A phenylalanine stands out on the strands that form this site on ferrous iron transport protein A from Flavobacteriales. Alanine and leucines continue the nonpolar surface beside it, and glutamates lie along one side. The binder is a nanobody. No measured binding data enter here, and every structure and outcome is a computed prediction.

Target sequence: MTTLLDLEIEKKAIILEVLPSPLSAKMAEMGIIEGEELSLTFKAPFGDPIAIEMNGSLLSLRKNEASLVKIQLI

Starting nanobody: QVQLQESGGGLVQPGGSLRLSCTASESLLFVVIMGWYRQISGKERELVARIKIGSGRTDYSDSVKGRFTITRDNTKNTVYLQMNSLKRGDTAVYYCNAILLLPDGLTDIWGQGTQVTVSS

In silico complex, binder last:
């Protein structure tokens, strides 16, 4: 099982599912939803925060947000 | 407070070369991307080149591909833009940019700009 926490720099992935949580509305507002493609642009020490690219935009996520995103490497 | 200082601009003939540098006043903690933008008189600021700090991957605007090269010296918090085969259309103020990843989000910082003039 692979989450966004497992993604390596510059690797691409597709979002399979965003796990339900109190953060779900924030994640959806950021466009982090099933079916979207992303790549990892930067990972701070200990993996928190991270920066991802989606549709040409750079987004930041905290570790607890990234852990909710199931992905498939592509 | 982090500041970016550009240098290396000036007057050059068409076909000539210049090397711009941009140095951070302090160590940049979580720099995600550094890059160069330019503002041609009467136009909006546009991307010239950028480098992703985590991977080293670079991107260039179509107008400068093959002529400009962006590089970074991690030991000195410095990025460079090597500009070859300069054209009159490259005349602009060139700005250094850094995107920082902070706990509460992403933040841009900008240099003051350095003038590059290509004229005979």

Numbering runs sequentially along each chain and follows no antibody scheme. The binder's CDR1 meets the target's F42, its CDR2 faces the target's E10 and E53, and its CDR3 lies across target residues from P49 to S60. Each trial is compared with the baseline, the best design so far. Changes are always made in the binder.

Trial 1 changes G to L at position 54 in CDR2 and L to E at position 106 in CDR3. G54 only grazes the target's I9, T41 and F42, while L106 packs against its L58, L59 and S60. The predicted binding call is a large loss. The variant has no reliable placement on the target. Putting a charge against leucines is a likely cost, though the two changes are not separated.

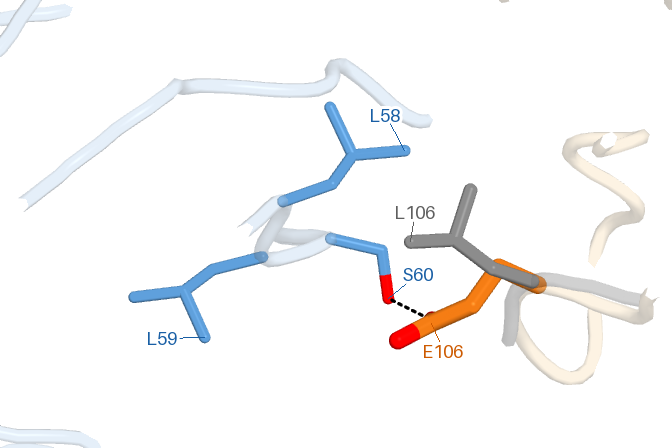
L to E at position 106 beside target L58, L59 and S60, with the old side chain gray, the new one orange and target residues blue. Only one of the repeated predictions is pictured each time, with dashes for its possible hydrogen bonds; the description keeps to bonds found in a majority of the models.

Trial 2 changes F to V at position 30 in CDR1, where the ring rests on the target's F42, A44 and P45. Following this change, the binder is predicted to bind about as strongly as before. V30 only brushes F42, which suggests that the ring's wider contact adds little. The baseline keeps F30.

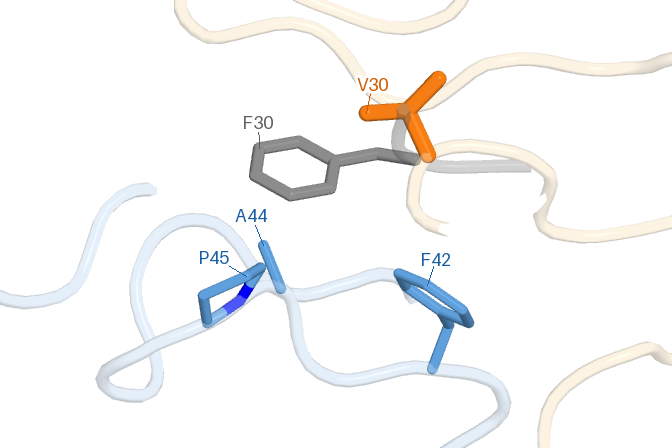
F to V at position 30, with target F42, A44 and P45.

Trial 3 changes K to Y at position 52 and S to T at position 55, both in CDR2. K52 lies against the target's T41 and forms a salt bridge with E53, while S55 touches and hydrogen-bonds to the target's E10. With both applied, binding is expected to stay about flat. Y52 packs on T41 and E53 and hydrogen-bonds to E53, and T55 touches E10 without a hydrogen bond. The binder's R57 switches its salt bridge from E10 to E53, and its P103 gains a backbone hydrogen bond with the target's R62. Gains and losses may cancel, and neither change is kept.

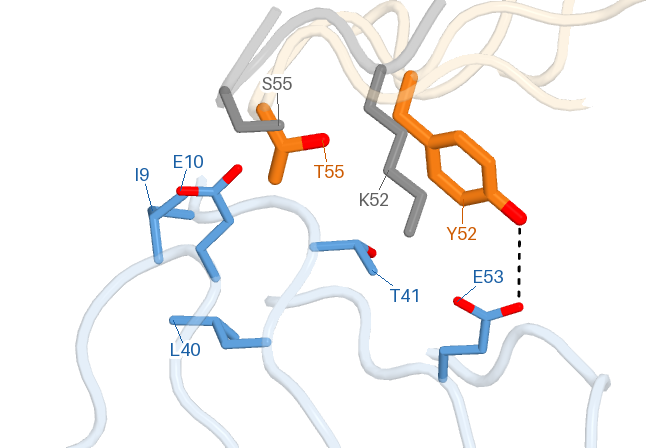
K to Y at position 52 and S to T at position 55, with target E10, T41 and E53.

Trial 4 changes R to Y at position 57, a CDR2 residue that forms a salt bridge with the target's E10. The predicted annotation is roughly affinity-neutral. Y57 finds no lasting contact, so this bridge seems dispensable here, perhaps because water competes for exposed charges. R57 stays.

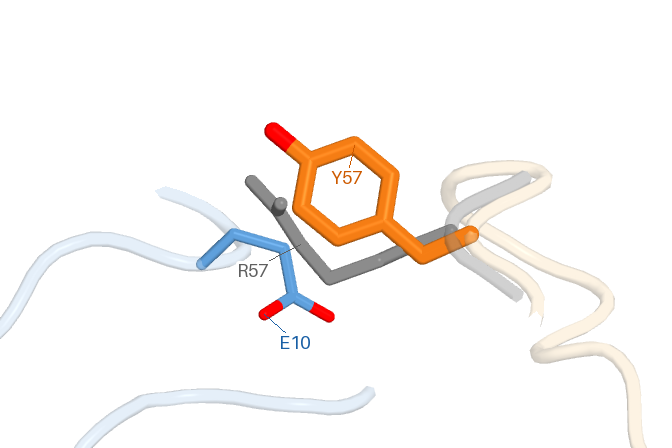
R to Y at position 57, with target E10.

Trial 5 changes S to Y at position 55 and P to T at position 103 in CDR3. S55 hydrogen-bonds to the target's E10, and P103 skims its R62. The computed binding call is essentially no change. Y55 spreads over the target's I9, E10 and T41, T103 still only skims R62, and the binder's V32 picks up T41. The added packing may just offset the lost hydrogen bond. The baseline stands.

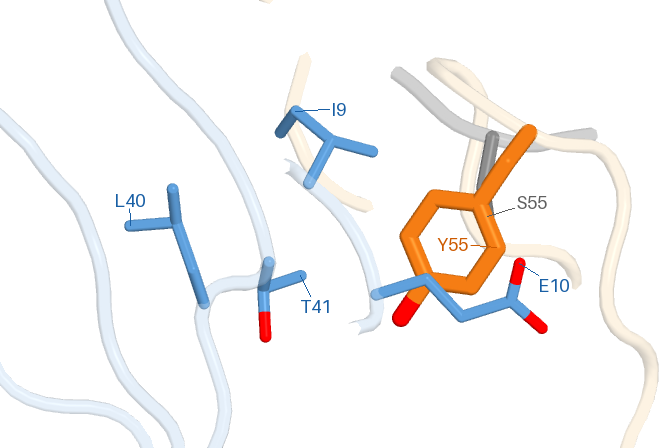
S to Y at position 55, with target I9, E10 and T41.

Trial 6 changes R to N at position 57 and L to P at position 106. The arginine pairs with the target's E10, and the leucine covers its L58, L59 and S60. Following these changes, the binder is predicted to bind more weakly. No dependable pose emerges. Since R57 could be replaced in trial 4, suspicion falls on the proline, which shortens the side chain and constrains the backbone, but neither change is tested alone.

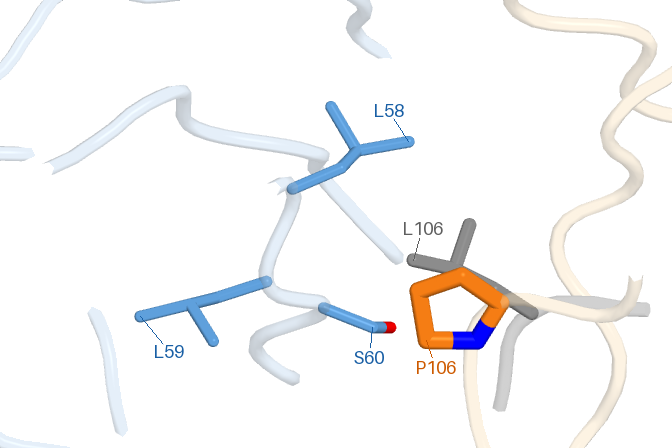
L to P at position 106, with target L58, L59 and S60.

Trial 7 changes S to N at position 55 and L to K at position 101 in CDR3. S55 sits on the target's E10, and L101 nestles among its F42, P49 and I50. If both are applied, predicted binding goes down sharply. The binder's position becomes uncertain. Lysine would bring a charge into nonpolar surroundings, a plausible cause, although the asparagine may contribute.

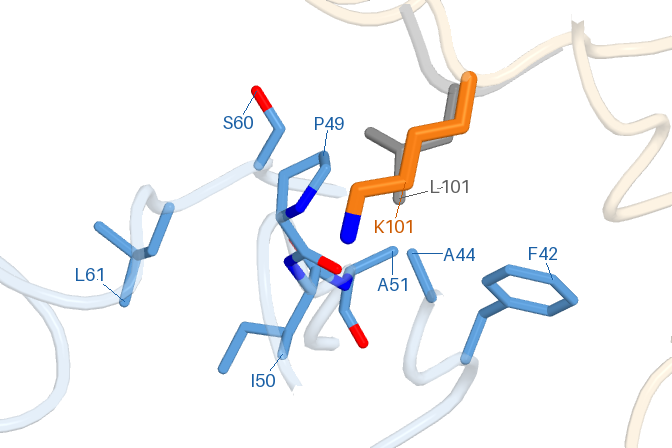
L to K at position 101, with the variant laid onto the earlier design's pose beside target F42, P49 and I50.

Trial 8 changes G to Y at position 54, where glycine makes only glancing contact with the target's I9, T41 and F42. The modelled annotation is about affinity-neutral. Y54 packs against F42 without evident benefit and is not kept. There is apparently room for a large side chain, so bulk alone at this position is unlikely to explain trial 1.

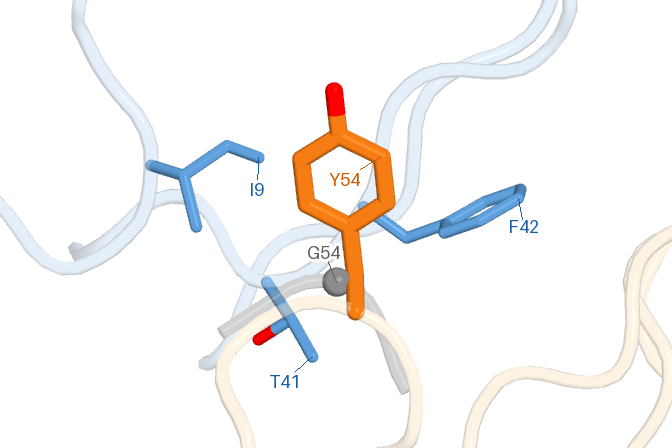
G to Y at position 54, with target I9, T41 and F42.

Trial 9 changes R to Y at position 50 and K to L at position 52. Both CDR2 residues form salt bridges with the target's E53, and K52 also touches T41. The predicted binding call is a large loss. No trustworthy pose remains. The pair strips both positive partners from E53, and leucine cannot offer the hydrogen bond that Y52 did, so the glutamate is probably left poorly satisfied.

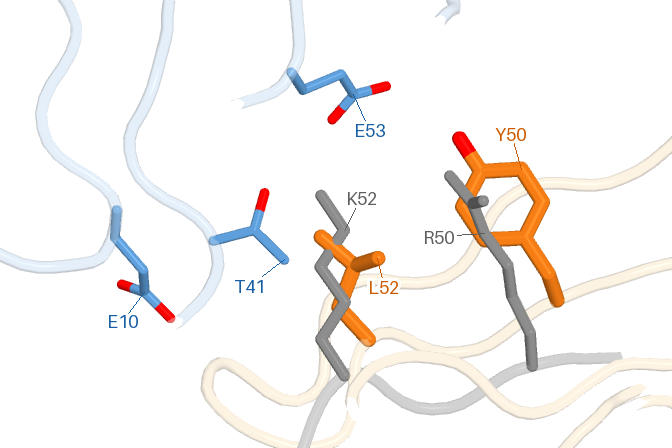
R to Y at position 50 and K to L at position 52, with target E10, T41 and E53.

Trial 10 changes L to Y at position 101, the residue seated against the target's F42, P49 and I50. Following this single change, the binder is expected to bind far more weakly. It no longer settles in a clear pose. The spot probably favors leucine's size and nonpolar branched shape over a long, rigid ring with a hydroxyl.

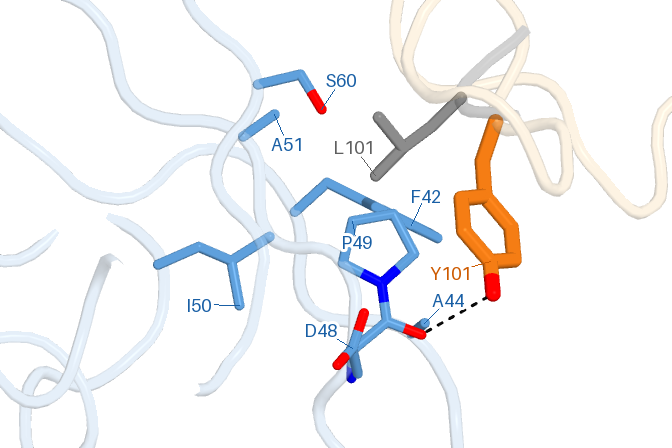
L to Y at position 101, with target F42, P49, I50 and A51.

Trial 11 changes F to Y at position 30 and L to F at position 101. Both old residues touch the target's F42, with F30 also on A44 and P45 and L101 on P49 and I50. With these applied, predicted binding goes down. The pose is again unresolved. F101 has no hydroxyl, which hints that the ring itself fits poorly, though Y30 may share the cost.

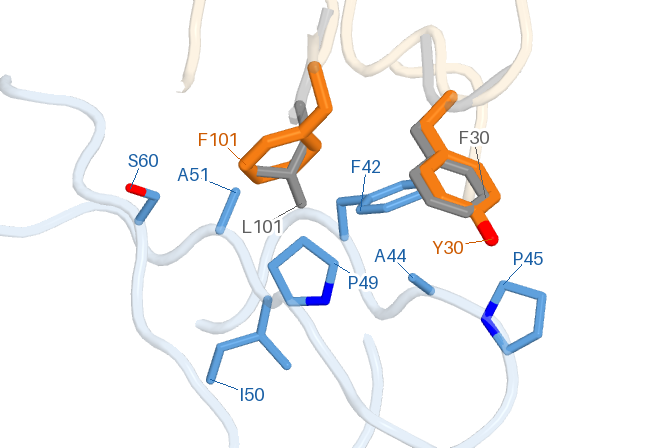
F to Y at position 30 and L to F at position 101, with target F42, A44, P45, P49 and I50.

Trial 12 changes I to L at position 33 in CDR1 and I to D at position 99 in CDR3. I33 brushes the target's L58, and I99 packs against it. The predicted annotation is affinity-reducing. The complex has no well-defined arrangement. An aspartate facing leucine would give up water without gaining a partner, making it the likelier cause of the two.

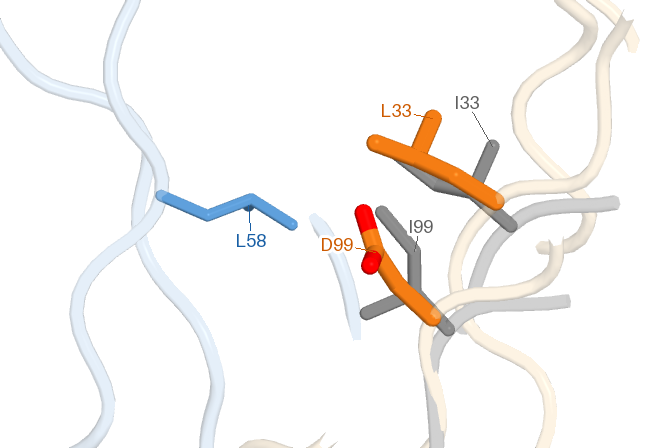
I to L at position 33 and I to D at position 99, with target L58.

Trial 13 changes K to R at position 52, where lysine touches the target's T41 and pairs with E53. The computed binding call is a gain. R52 keeps both contacts. The binder's V32 now also reaches the target's T41 and L58, and its R57 adds a salt bridge with E53. Arginine's broad, flat charged group may seat the neighboring residues better. This variant becomes the baseline.

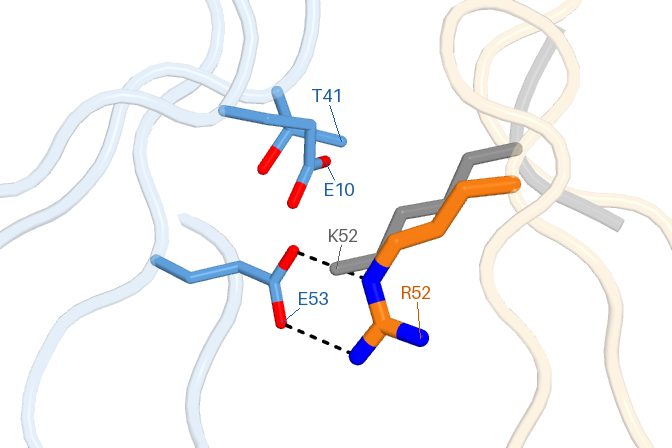
K to R at position 52, with target E10, T41 and E53.

Trial 14 changes L to I at position 29 in CDR1 and L to Y at position 102 in CDR3. L29 has no lasting target contact, and L102 only grazes the target's P49. Following these changes, the binder is predicted to bind more strongly. I29 stays clear of the target and Y102 still grazes P49, so the contacts do not explain the gain. Both changes enter the baseline.

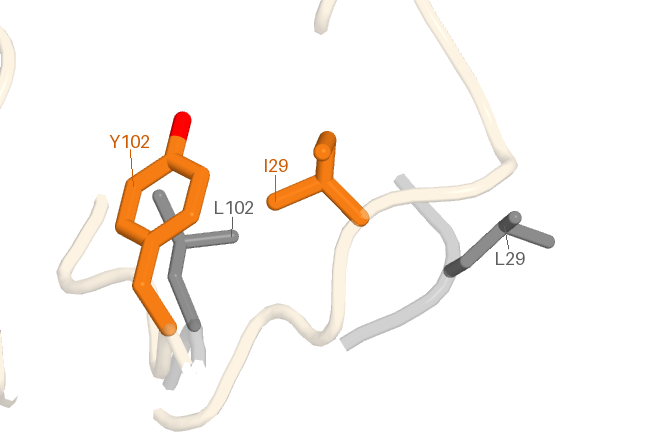
L to I at position 29 and L to Y at position 102, with no target residue close enough to be drawn.

Trial 15 changes R to K at position 52, where arginine rests on the target's T41 and bridges to E53. If lysine is restored, binding is expected to go down. K52 holds the same contacts, but the binder's V32 loses the target's A51 and L58, and its R57 loses E53. This mirrors trial 13 and suggests that arginine supplies something beyond charge. R52 stays.

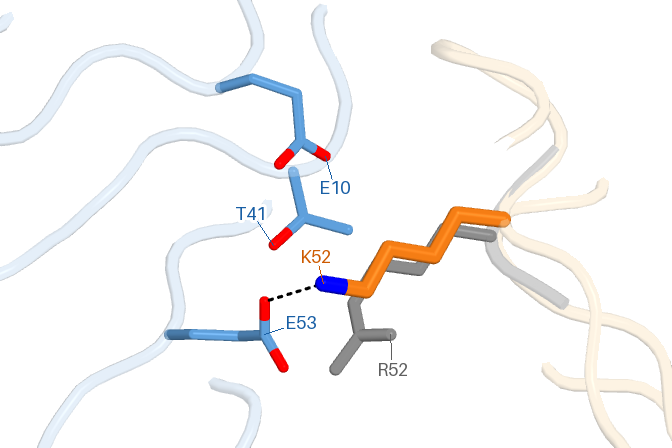
R to K at position 52, with target E10, T41 and E53.

Trial 16 changes R to S at position 50 and L to I at position 106. In this baseline R50 makes only light contact with the target's E53, while L106 covers its L58, L59 and S60. The predicted annotation is affinity-reducing. S50 makes no stable contact, and I106 keeps leucine's partners. The binder's L101 gains the target's A51 and S60, and its Y102 gains a backbone hydrogen bond with S60, but V32 loses L58 and R57 loses E53. The binder may be shifting at the expense of its hold on E53, and either change could be responsible.

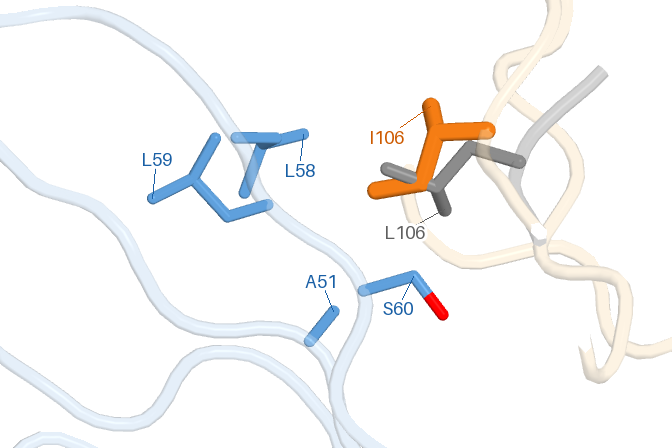
L to I at position 106, with target A51, L58, L59 and S60.

Trial 17 changes V to W at position 32 in CDR1 and L to Y at position 101. V32 packs against the target's F42, A51 and L58, and L101 against its F42, P49 and I50. The modelled binding call is a large loss. The binder cannot be placed with confidence. Y101 alone did similar damage in trial 10, so little can be concluded about the tryptophan.

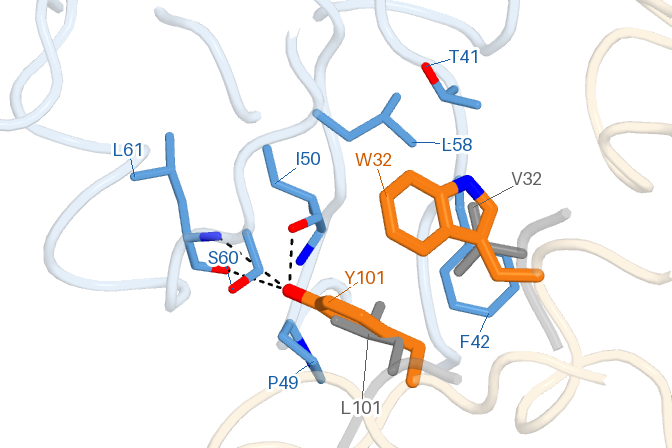
V to W at position 32 and L to Y at position 101, with target F42, P49, I50 and L58.

Trial 18 changes G to A at position 54 and I to V at position 99. G54 skims the target's I9 and T41, and I99 lies against its L58. Following these changes, the binder is predicted to bind more strongly. A54 packs on I9, while V99 only brushes L58. The new methyl group may fill a small gap or steady CDR2, but the credit cannot be divided. Both changes are kept.

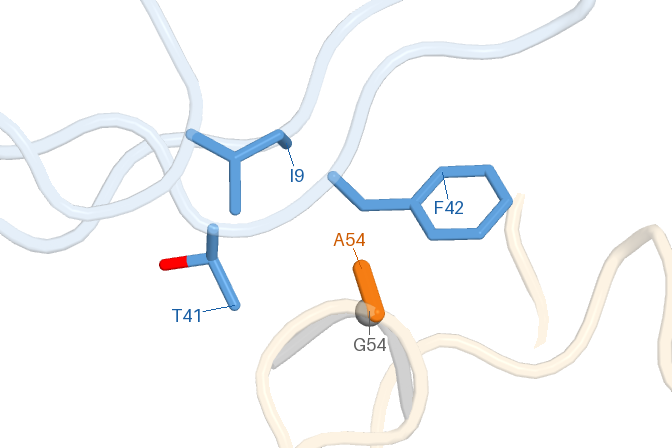
G to A at position 54, with target I9, T41 and F42.

This last baseline is the best design overall, carrying I29, R52, A54, V99 and Y102. It is predicted to bind far better than the start, with moderate confidence in the modelled interface.

Final nanobody: QVQLQESGGGLVQPGGSLRLSCTASESLIFVVIMGWYRQISGKERELVARIRIASGRTDYSDSVKGRFTITRDNTKNTVYLQMNSLKRGDTAVYYCNAVLLYPDGLTDIWGQGTQVTVSS

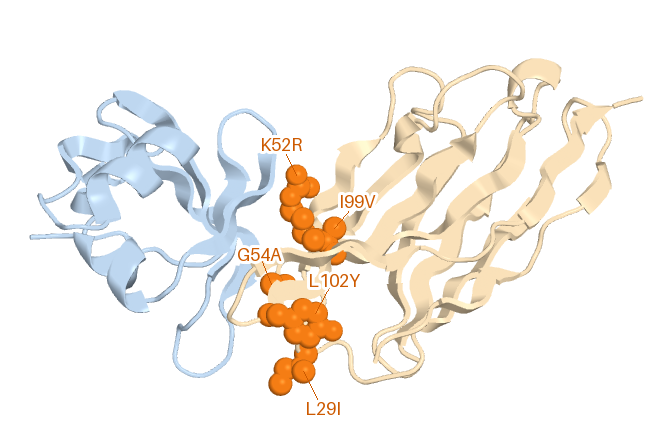
The whole final complex, with the target pale blue, the binder pale orange and side chains that differ from the start as orange spheres.

The predictions favor a binder that covers the target's nonpolar patch with aliphatic side chains: L101 against F42, P49 and I50, L106 along L58, L59 and S60, and V32 on F42 and A51. They also favor positive charge around the target's E53, supplied by the binder's R50, R52 and R57, with arginine preferred to lysine at position 52. At the edge, the binder's A54 on the target's I9 and S55 on E10 complete the interface. Binder positions 30, 54, 55 and 57 each tolerate some substitution.

The clearest change to avoid is tyrosine at position 101. Paired changes also argue, less directly, against phenylalanine there, charges at positions 99, 101 or 106, proline at 106, and removing the positive charges at 50 and 52 together. Added contacts alone do not reliably improve predicted binding.